A nanobody against an Enterococcus RNase H type-1 domain-containing protein

The starting design is a 118-residue nanobody (VHH) that sits against strands and loops of its target, an RNase H type-1 domain-containing protein from Enterococcus. The structures and every call about binding are computed, not measured.

Target sequence: MLKVYVDAASKPQTPYGGIGIVLSEKEFYQQIALPIQGAFDNHELEFQAVLYALEECSKHHFQDKFINIYSDSKIVVQTLEKNYTRNEKFSKYLTLINEKLTTFQFVFFHWISDSQNKGADNLARQGLQKALKNRRK

Starting design: EVQLVESGGGVVQPGRSLRLSCAASGFPLFDYQLHWVRQAPGKGLEWIGNIGPGGTAIYNPSLKSLVTISRDDSTNTLYLQMNSLRAEDTAIYYCAREGPFPGDKLYWGKGTLVTVSS

Predicted structure:
Amino acid sequence: MLKVYVDAASKPQTPYGGIGIVLSEKEFYQQIALPIQGAFDNHELEFQAVLYALEECSKHHFQDKFINIYSDSKIVVQTLEKNYTRNEKFSKYLTLINEKLTTFQFVFFHWISDSQNKGADNLARQGLQKALKNRRK
Amino acid sequence: EVQLVESGGGVVQPGRSLRLSCAASGFPLFDYQLHWVRQAPGKGLEWIGNIGPGGTAIYNPSLKSLVTISRDDSTNTLYLQMNSLRAEDTAIYYCAREGPFPGDKLYWGKGTLVTVSS
């Protein structure tokens, strides 16, 4: 069973963010810190974190594993569990995530507290730092 | 030849406990990750938890205080103990086997129905 932890970070009033992903199983462990550039709010970045996590799972050929995705965003988890949202921004991410999910057998989404998600939070902040350092001066 | 057969479902009153069984054949339970999953009427699948070769169980955070997964390697049987049952626990309950490597075949049973009703 693969455990996946996701989180996002942003600097307010800037087009800079970061995504953190931890993939963990007994014999496999990967940490990912992604710099993100674009005018995304924090909720959009949280949805993107799920998309990037699913893409990474596809690269490792994990489509036939039980995959538990943990997020400290209630909006992301509730939207994915209900498979519905009235928010137009979230609807486009829901569509993209559902398209990715068609190749996976078992993917489940769980809410956890931010204190339980410190590893992914740290990676998201590292991603943000990378984005800020790489900006044009 | 790999088979998983769930049993122990039925009608149960709210607040009661129920233990489900999953009889495995064609493989030793000890070597695999074993999962319990359920599907309520009109809903998607919900992961309950798993138990691995080391005997450590991991649970869905929302169900952690209500369920216990165990196994008996001598009878090759997986168990799900459910406590304080509520109407929302009405579902078909499935057990499943996951292989240790990417691309290994998944096996799951036909399920057992639990109805929580007064």
């Amino acid at each position: 069973m693969l455990k996946v932890y996701v989180d996002a970070a942003s600097k307010p009033q800037t087009p800079y963010g970061g995504i953190g992903i931890v993939l963990s199983e007994k014999e496999f462990y990967q940490q990912i810190a992604l710099p993100i550039q674009g005018a995304f709010d924090n909720h959009e970045l949280e949805f993107q974190a799920v998309l990037y996590a699913l893409e990474e799972c596809s690269k490792h050929h994990f489509q036939d594993k039980f995959i538990n995705i943990y997020s400290d965003s209630k909006i992301v988890v509730q939207t994915l569990e209900k498979n519905y949202t009235r928010n137009e921004k979230f609807s486009k991410y829901l569509t993209l995530i559902n398209e990715k999910l068609t190749t996976f057998q078992f993917v489940f989404f769980h809410w956890i507290s931010d204190s339980q998600n410190k590893g992914a939070d740290n990676l998201a902040r590292q991603g943000l730092q990378k984005a800020l350092k790489n900006r044009r001066k | 030849e790999v088979q998983l057969v769930e049993s122990g479902g039925g009608v149960v009153q709210p607040g009661r406990s129920l233990r489900l069984s999953c009889a495995a054949s064609g493989f030793p339970l000890f070597d695999y990750q074993l999962h319990w999953v359920r599907q309520a009427p009109g809903k998607g699948l919900e992961w309950i938890g798993n138990i691995g070769p080391g005997g450590t169980a991991i649970y869905n955070p929302s169900l952690k205080s209500l369920v216990t997964i165990s196994r008996d390697d001598s009878t090759n049987t997986l168990y799900l103990q459910m406590n304080s049952l509520r109407a929302e626990d009405t579902a078909i309950y499935y057990c499943a086997r996951e292989g240790p490597f990417p691309g290994d075949k998944l096996y799951w049973g036909k399920g057992t129905l639990v109805t929580v009703s007064s």

Numbering runs sequentially along each chain and follows no antibody scheme. The binder's framework covers much of the site: L45 and W108 rest on target F106, L45 and W47 on target F108, and N60 and P61 on target H110. Binder H35, W47, N50 and I58 surround target M1, while H35, V37, W47, A96, E98 and L106 gather around target F66. This design is the current lead until a variant beats it.

Is G99->L + L106->P a gain, a loss, or neutral for binding?

Prediction: A large loss. In CDR3, G99 only grazes target K65, but L106 lies against target D64, F66, Q105 and F106. The variant has no reliable modelled pose. Proline may remove useful hydrophobic contact, or leucine may crowd the loop at 99, and this pair cannot separate the two effects.

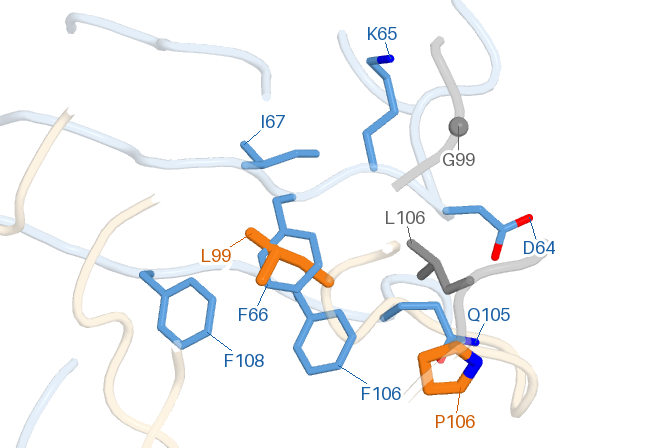
G99->L + L106->P laid onto the earlier pose near target K65, F66 and F106, with old side chains gray, new ones orange and target residues blue. Dashes in these pictures mark polar contacts in a single prediction; the text goes by what most predictions agree on, which may be fewer bonds.

After G99->R, how well does this binder bind?

Prediction: Probably far less well than before. Glycine makes little contact, yet with arginine the binder finds no dependable placement. Position 99 may lack room for a long side chain, or the loop may need a shape that arginine disfavors.

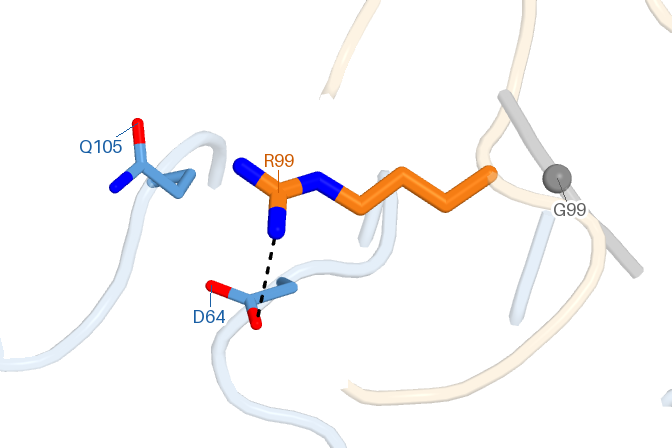
G99->R with target D64 and Q105.

Does E98->V make this nanobody a better binder?

Prediction: No, a much worse one. E98 in CDR3 hydrogen-bonds to the backbone of target M1 and lies against target K65 and F66, though it is close to the like-charged target E25. With valine, the pose becomes uncertain. Losing glutamate's reach and hydrogen bond probably costs more than relieving the repulsion gains.

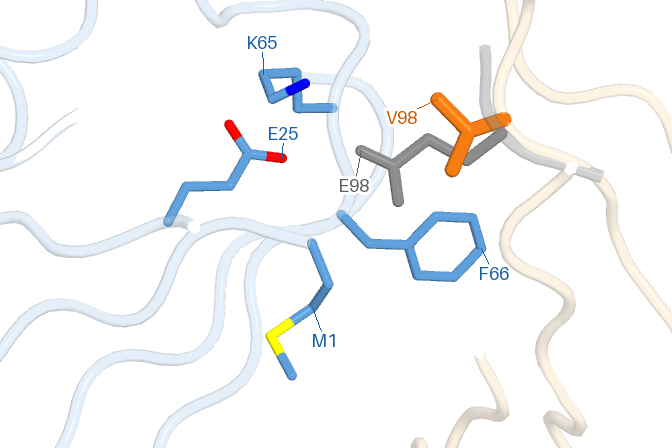
E98->V laid onto the earlier pose, with target M1, E25, K65 and F66.

Is I58->D an upgrade?

Prediction: Yes, an upgrade. I58 in CDR2 touches target M1. Aspartate keeps that contact and adds a salt bridge to K3 on a target strand, a charge pairing that isoleucine cannot offer and the likely source of the gain. This variant becomes the current lead, so D58 carries forward.

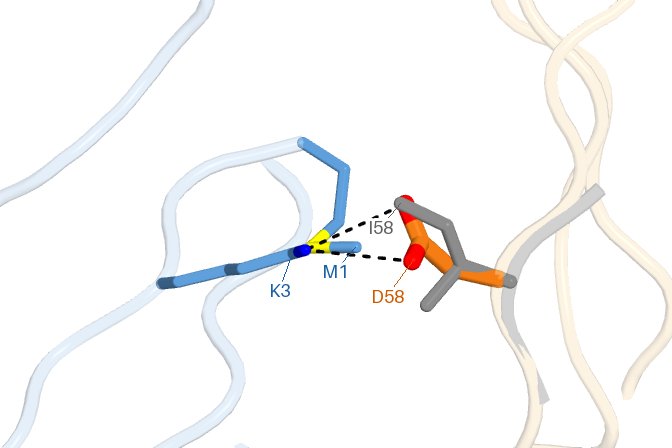
I58->D with target M1 and K3.

Would you expect P102->D + D104->K to loosen this binder's hold on the target?

Prediction: Yes, it loosens. In the current lead's CDR3, P102 rests on target F62 and D104 brushes target D64. The new D102 hydrogen-bonds through its backbone to target K65, while K104 bonds to the backbone of target H61 and leans on D64. However, binder A96 and E98 lose their contacts with target F66, which may outweigh the new bonds.

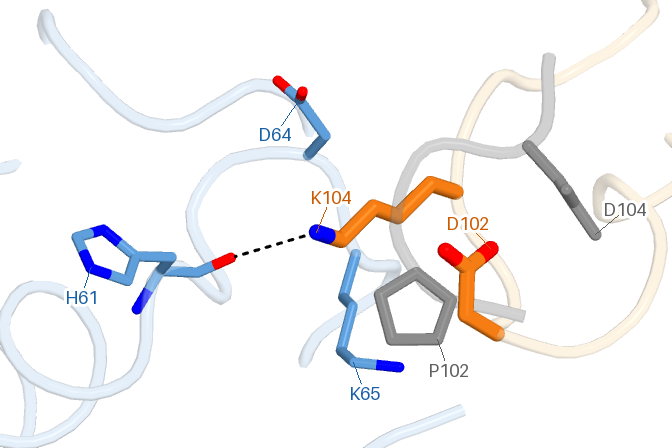
P102->D + D104->K with target H61, D64 and K65, the old binder laid onto the new pose.

Consider E98->D. Does it raise, lower, or preserve binding to the target?

Prediction: Lowers it. In the current lead, E98 hydrogen-bonds to the backbones of both target M1 and F66, lies against F66 and forms a salt bridge with target K65. Aspartate keeps the M1 bond and the F66 packing but loses the F66 bond and the salt bridge. The charge is unchanged, so being one carbon shorter seems to be the problem.

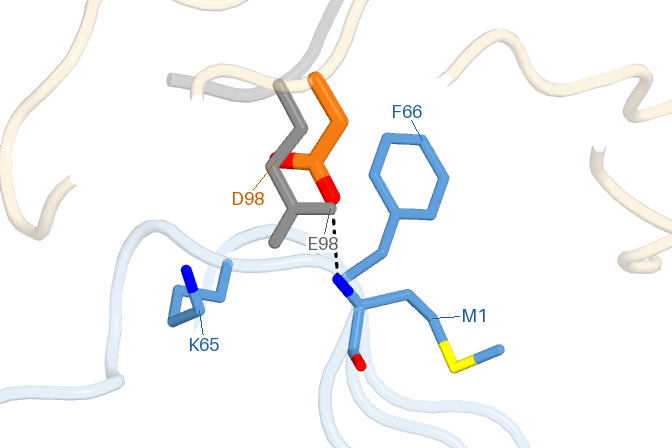
E98->D with target M1, K65 and F66.

How would you label E98->Y with respect to binding: gain, loss, or neutral?

Prediction: A large loss. Tyrosine still touches target K65 and F66 and bonds to the F66 backbone, but gives up the salt bridge and the bond to target M1. Binder Q33 picks up a bond to the M1 backbone, while L106 leaves target Q105. A long polar side chain is apparently not enough to stand in for glutamate.

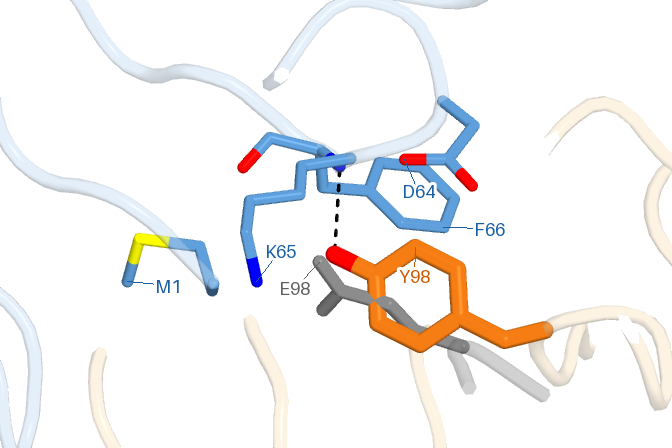
E98->Y with target M1, D64, K65 and F66.

After E98->D + P102->L, how well does this binder bind?

Prediction: Probably much less well than before. D98 again lacks the bond to the target F66 backbone, although here it keeps the salt bridge to target K65. L102 touches target F62 as proline does, and binder D58 slips off target M1. The drop exceeds that of E98->D alone, suggesting that leucine adds a cost, perhaps by making the loop less rigid. The salt bridge does not rescue the pair.

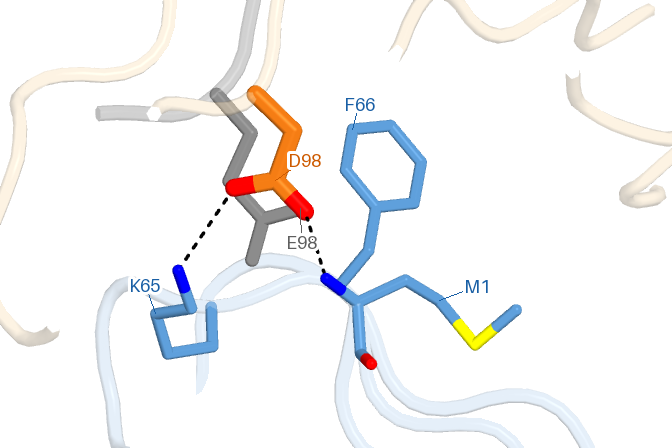
The E98->D mutation of this pair, with target M1, K65 and F66.

Does E98->G make for a better binder?

Prediction: No, a far worse one. Glycine removes the whole side chain that links target M1, K65 and F66, and no trustworthy pose emerges. Together with valine, aspartate and tyrosine, this suggests that the site needs a carboxylate held at glutamate's length.

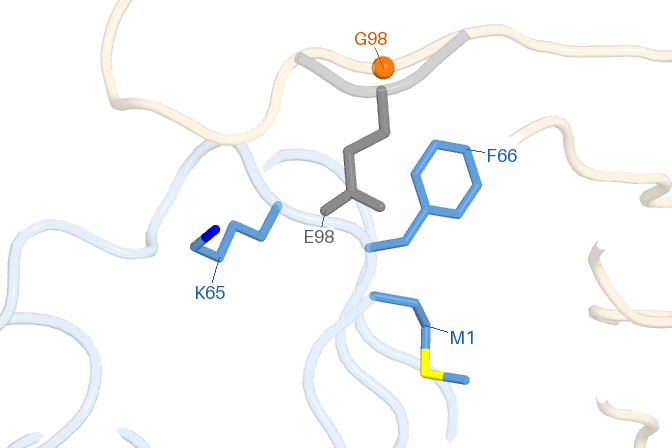
E98->G with target M1, K65 and F66.

Is P102->R + D104->P an upgrade?

Prediction: No, a downgrade. The contact of P102 with target F62 and the light touch of D104 on target D64 disappear, and neither replacement holds the target steadily. Binder F101 now meets target E25 and F62, while L106 loses target Q105. Moving the proline appears to rearrange CDR3 unfavorably, but neither mutation can be blamed alone.

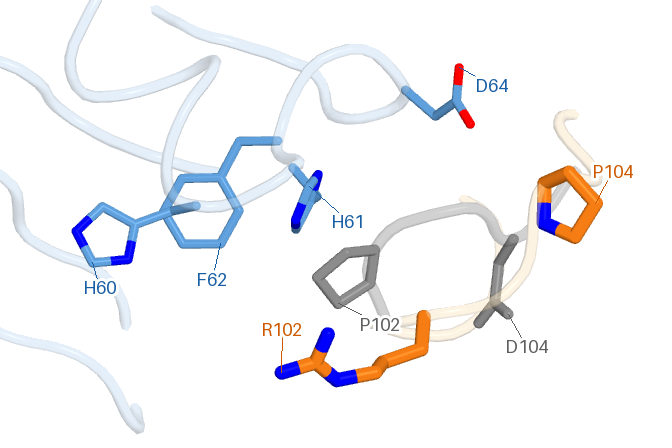
P102->R + D104->P with target H60, H61, F62 and D64.

Would you expect D58->G + L106->W to loosen the binder's hold?

Prediction: Yes, it loosens greatly. Glycine cannot make the salt bridge from D58 to target K3, and tryptophan puts a much larger group where leucine fits among target D64, F66, Q105 and F106. The variant has no convincing placement, so the lost charge, the added bulk or both could be responsible.

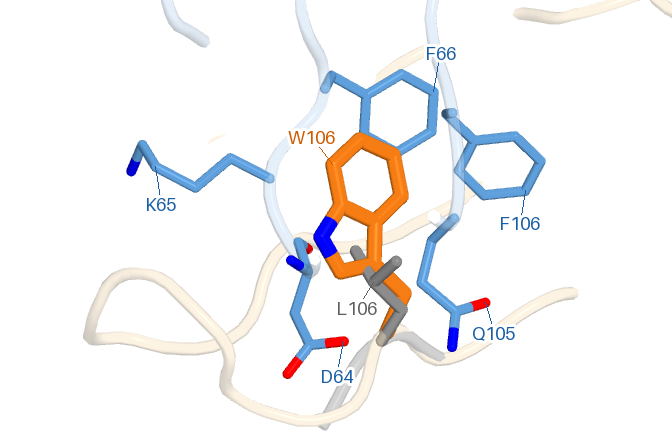
The L106->W mutation of this pair, laid onto the earlier pose near target D64, F66, Q105 and F106.

Consider H35->F. Does it raise, lower, or preserve binding?

Prediction: Lowers it sharply. H35 in CDR1 nestles against target M1 and F66. Those hydrophobic neighbors might seem to suit phenylalanine, but the modelled complex is no longer well defined. Histidine's smaller ring or its polar nitrogens may be needed at this spot.

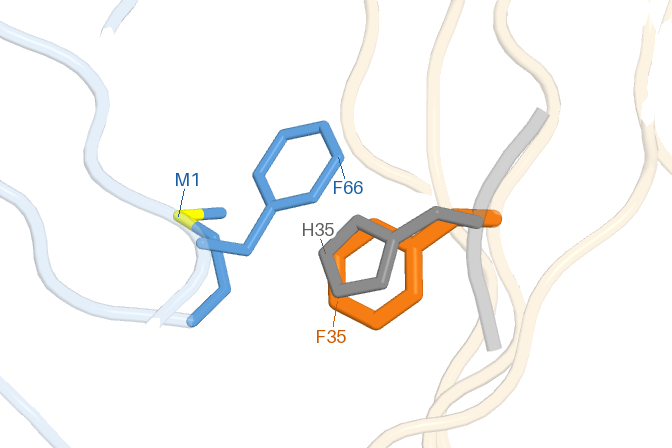
H35->F with target M1 and F66.

Does N50->W count as a gain, a loss, or neutral for binding?

Prediction: Neutral. Asparagine and tryptophan both touch target M1 from this CDR2 position. Binder Q33 gains a hydrogen bond to the M1 backbone as D58 loses its M1 contact, which may be a roughly even trade. The position appears to tolerate bulk without profiting from it, and the current lead keeps N50.

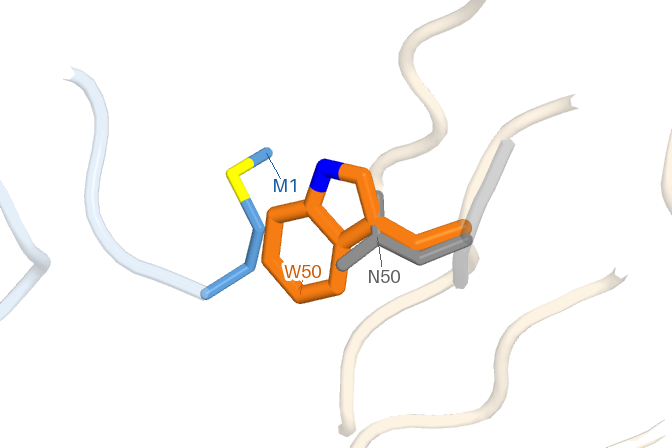
N50->W with target M1.

After Q33->Y, how well does this binder bind?

Prediction: Probably less well than before. Q33 in CDR1 only skims target M1, and tyrosine makes similarly faint contact with target M1 and K26. The ring gains no firm interaction, but these contacts do not explain the decline.

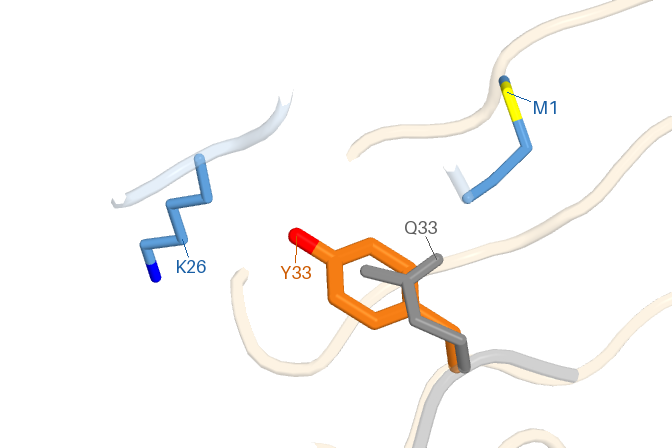
Q33->Y with target M1 and K26.

Does Q33->D + G99->P make this nanobody a better binder?

Prediction: Yes, it does. D33 replaces a faint contact with target M1 by a salt bridge to target K26, despite lying near the like-charged E25. P99 grazes target D64 where glycine grazes K65. Binder W47 and A96 lose contact with target F66, and L106 with target Q105. The salt bridge may drive the gain, and compact proline may steady CDR3 where longer side chains do not fit, but neither mutation is tested alone. This variant becomes the current lead.

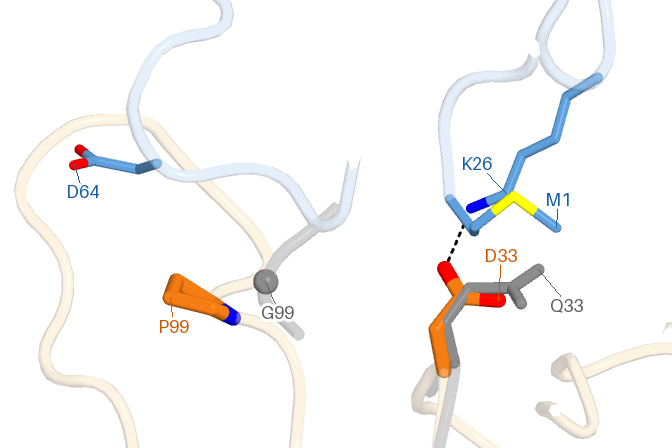
Q33->D + G99->P with target M1, K26 and D64.

The best design overall carries Q33->D + I58->D + G99->P. It is predicted to bind far better than the starting design, and its interface is modelled with confidence.

Final design: EVQLVESGGGVVQPGRSLRLSCAASGFPLFDYDLHWVRQAPGKGLEWIGNIGPGGTADYNPSLKSLVTISRDDSTNTLYLQMNSLRAEDTAIYYCAREPPFPGDKLYWGKGTLVTVSS

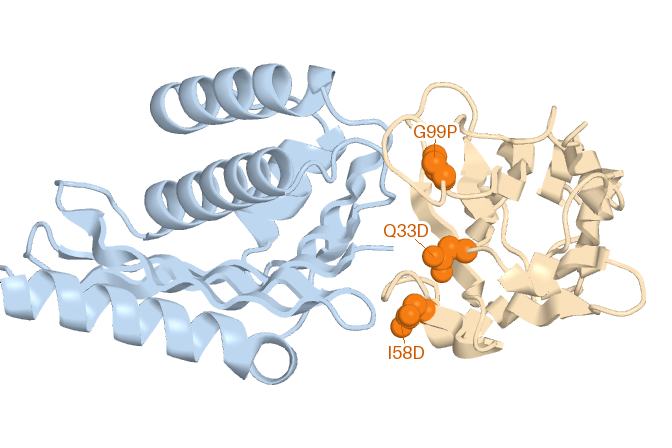
The whole final complex, with the target pale blue, the binder pale orange and the side chains that differ from the start as orange spheres.

The predictions favor a binder built around target M1 and F66. Binder E98 hydrogen-bonds to both backbones, and every replacement tried fares worse. Binder H35 touches both residues and is strongly preferred over phenylalanine. Hydrophobic L45, W47, L106 and W108 together cover target F66, F106 and F108, while N60 and P61 meet target H110, although the framework positions among these remain untested.

Around that core, the predictions favor small acidic side chains facing target lysines: aspartate at binder 58 for target K3, and aspartate at 33 for target K26, the latter supported only together with proline at 99. Binder position 50 accepts tryptophan with no predicted benefit. The predictions argue against long side chains at binder 99 and tyrosine at 33. They also favor leaving binder P102, D104 and L106 in place, though that evidence comes only from paired mutations.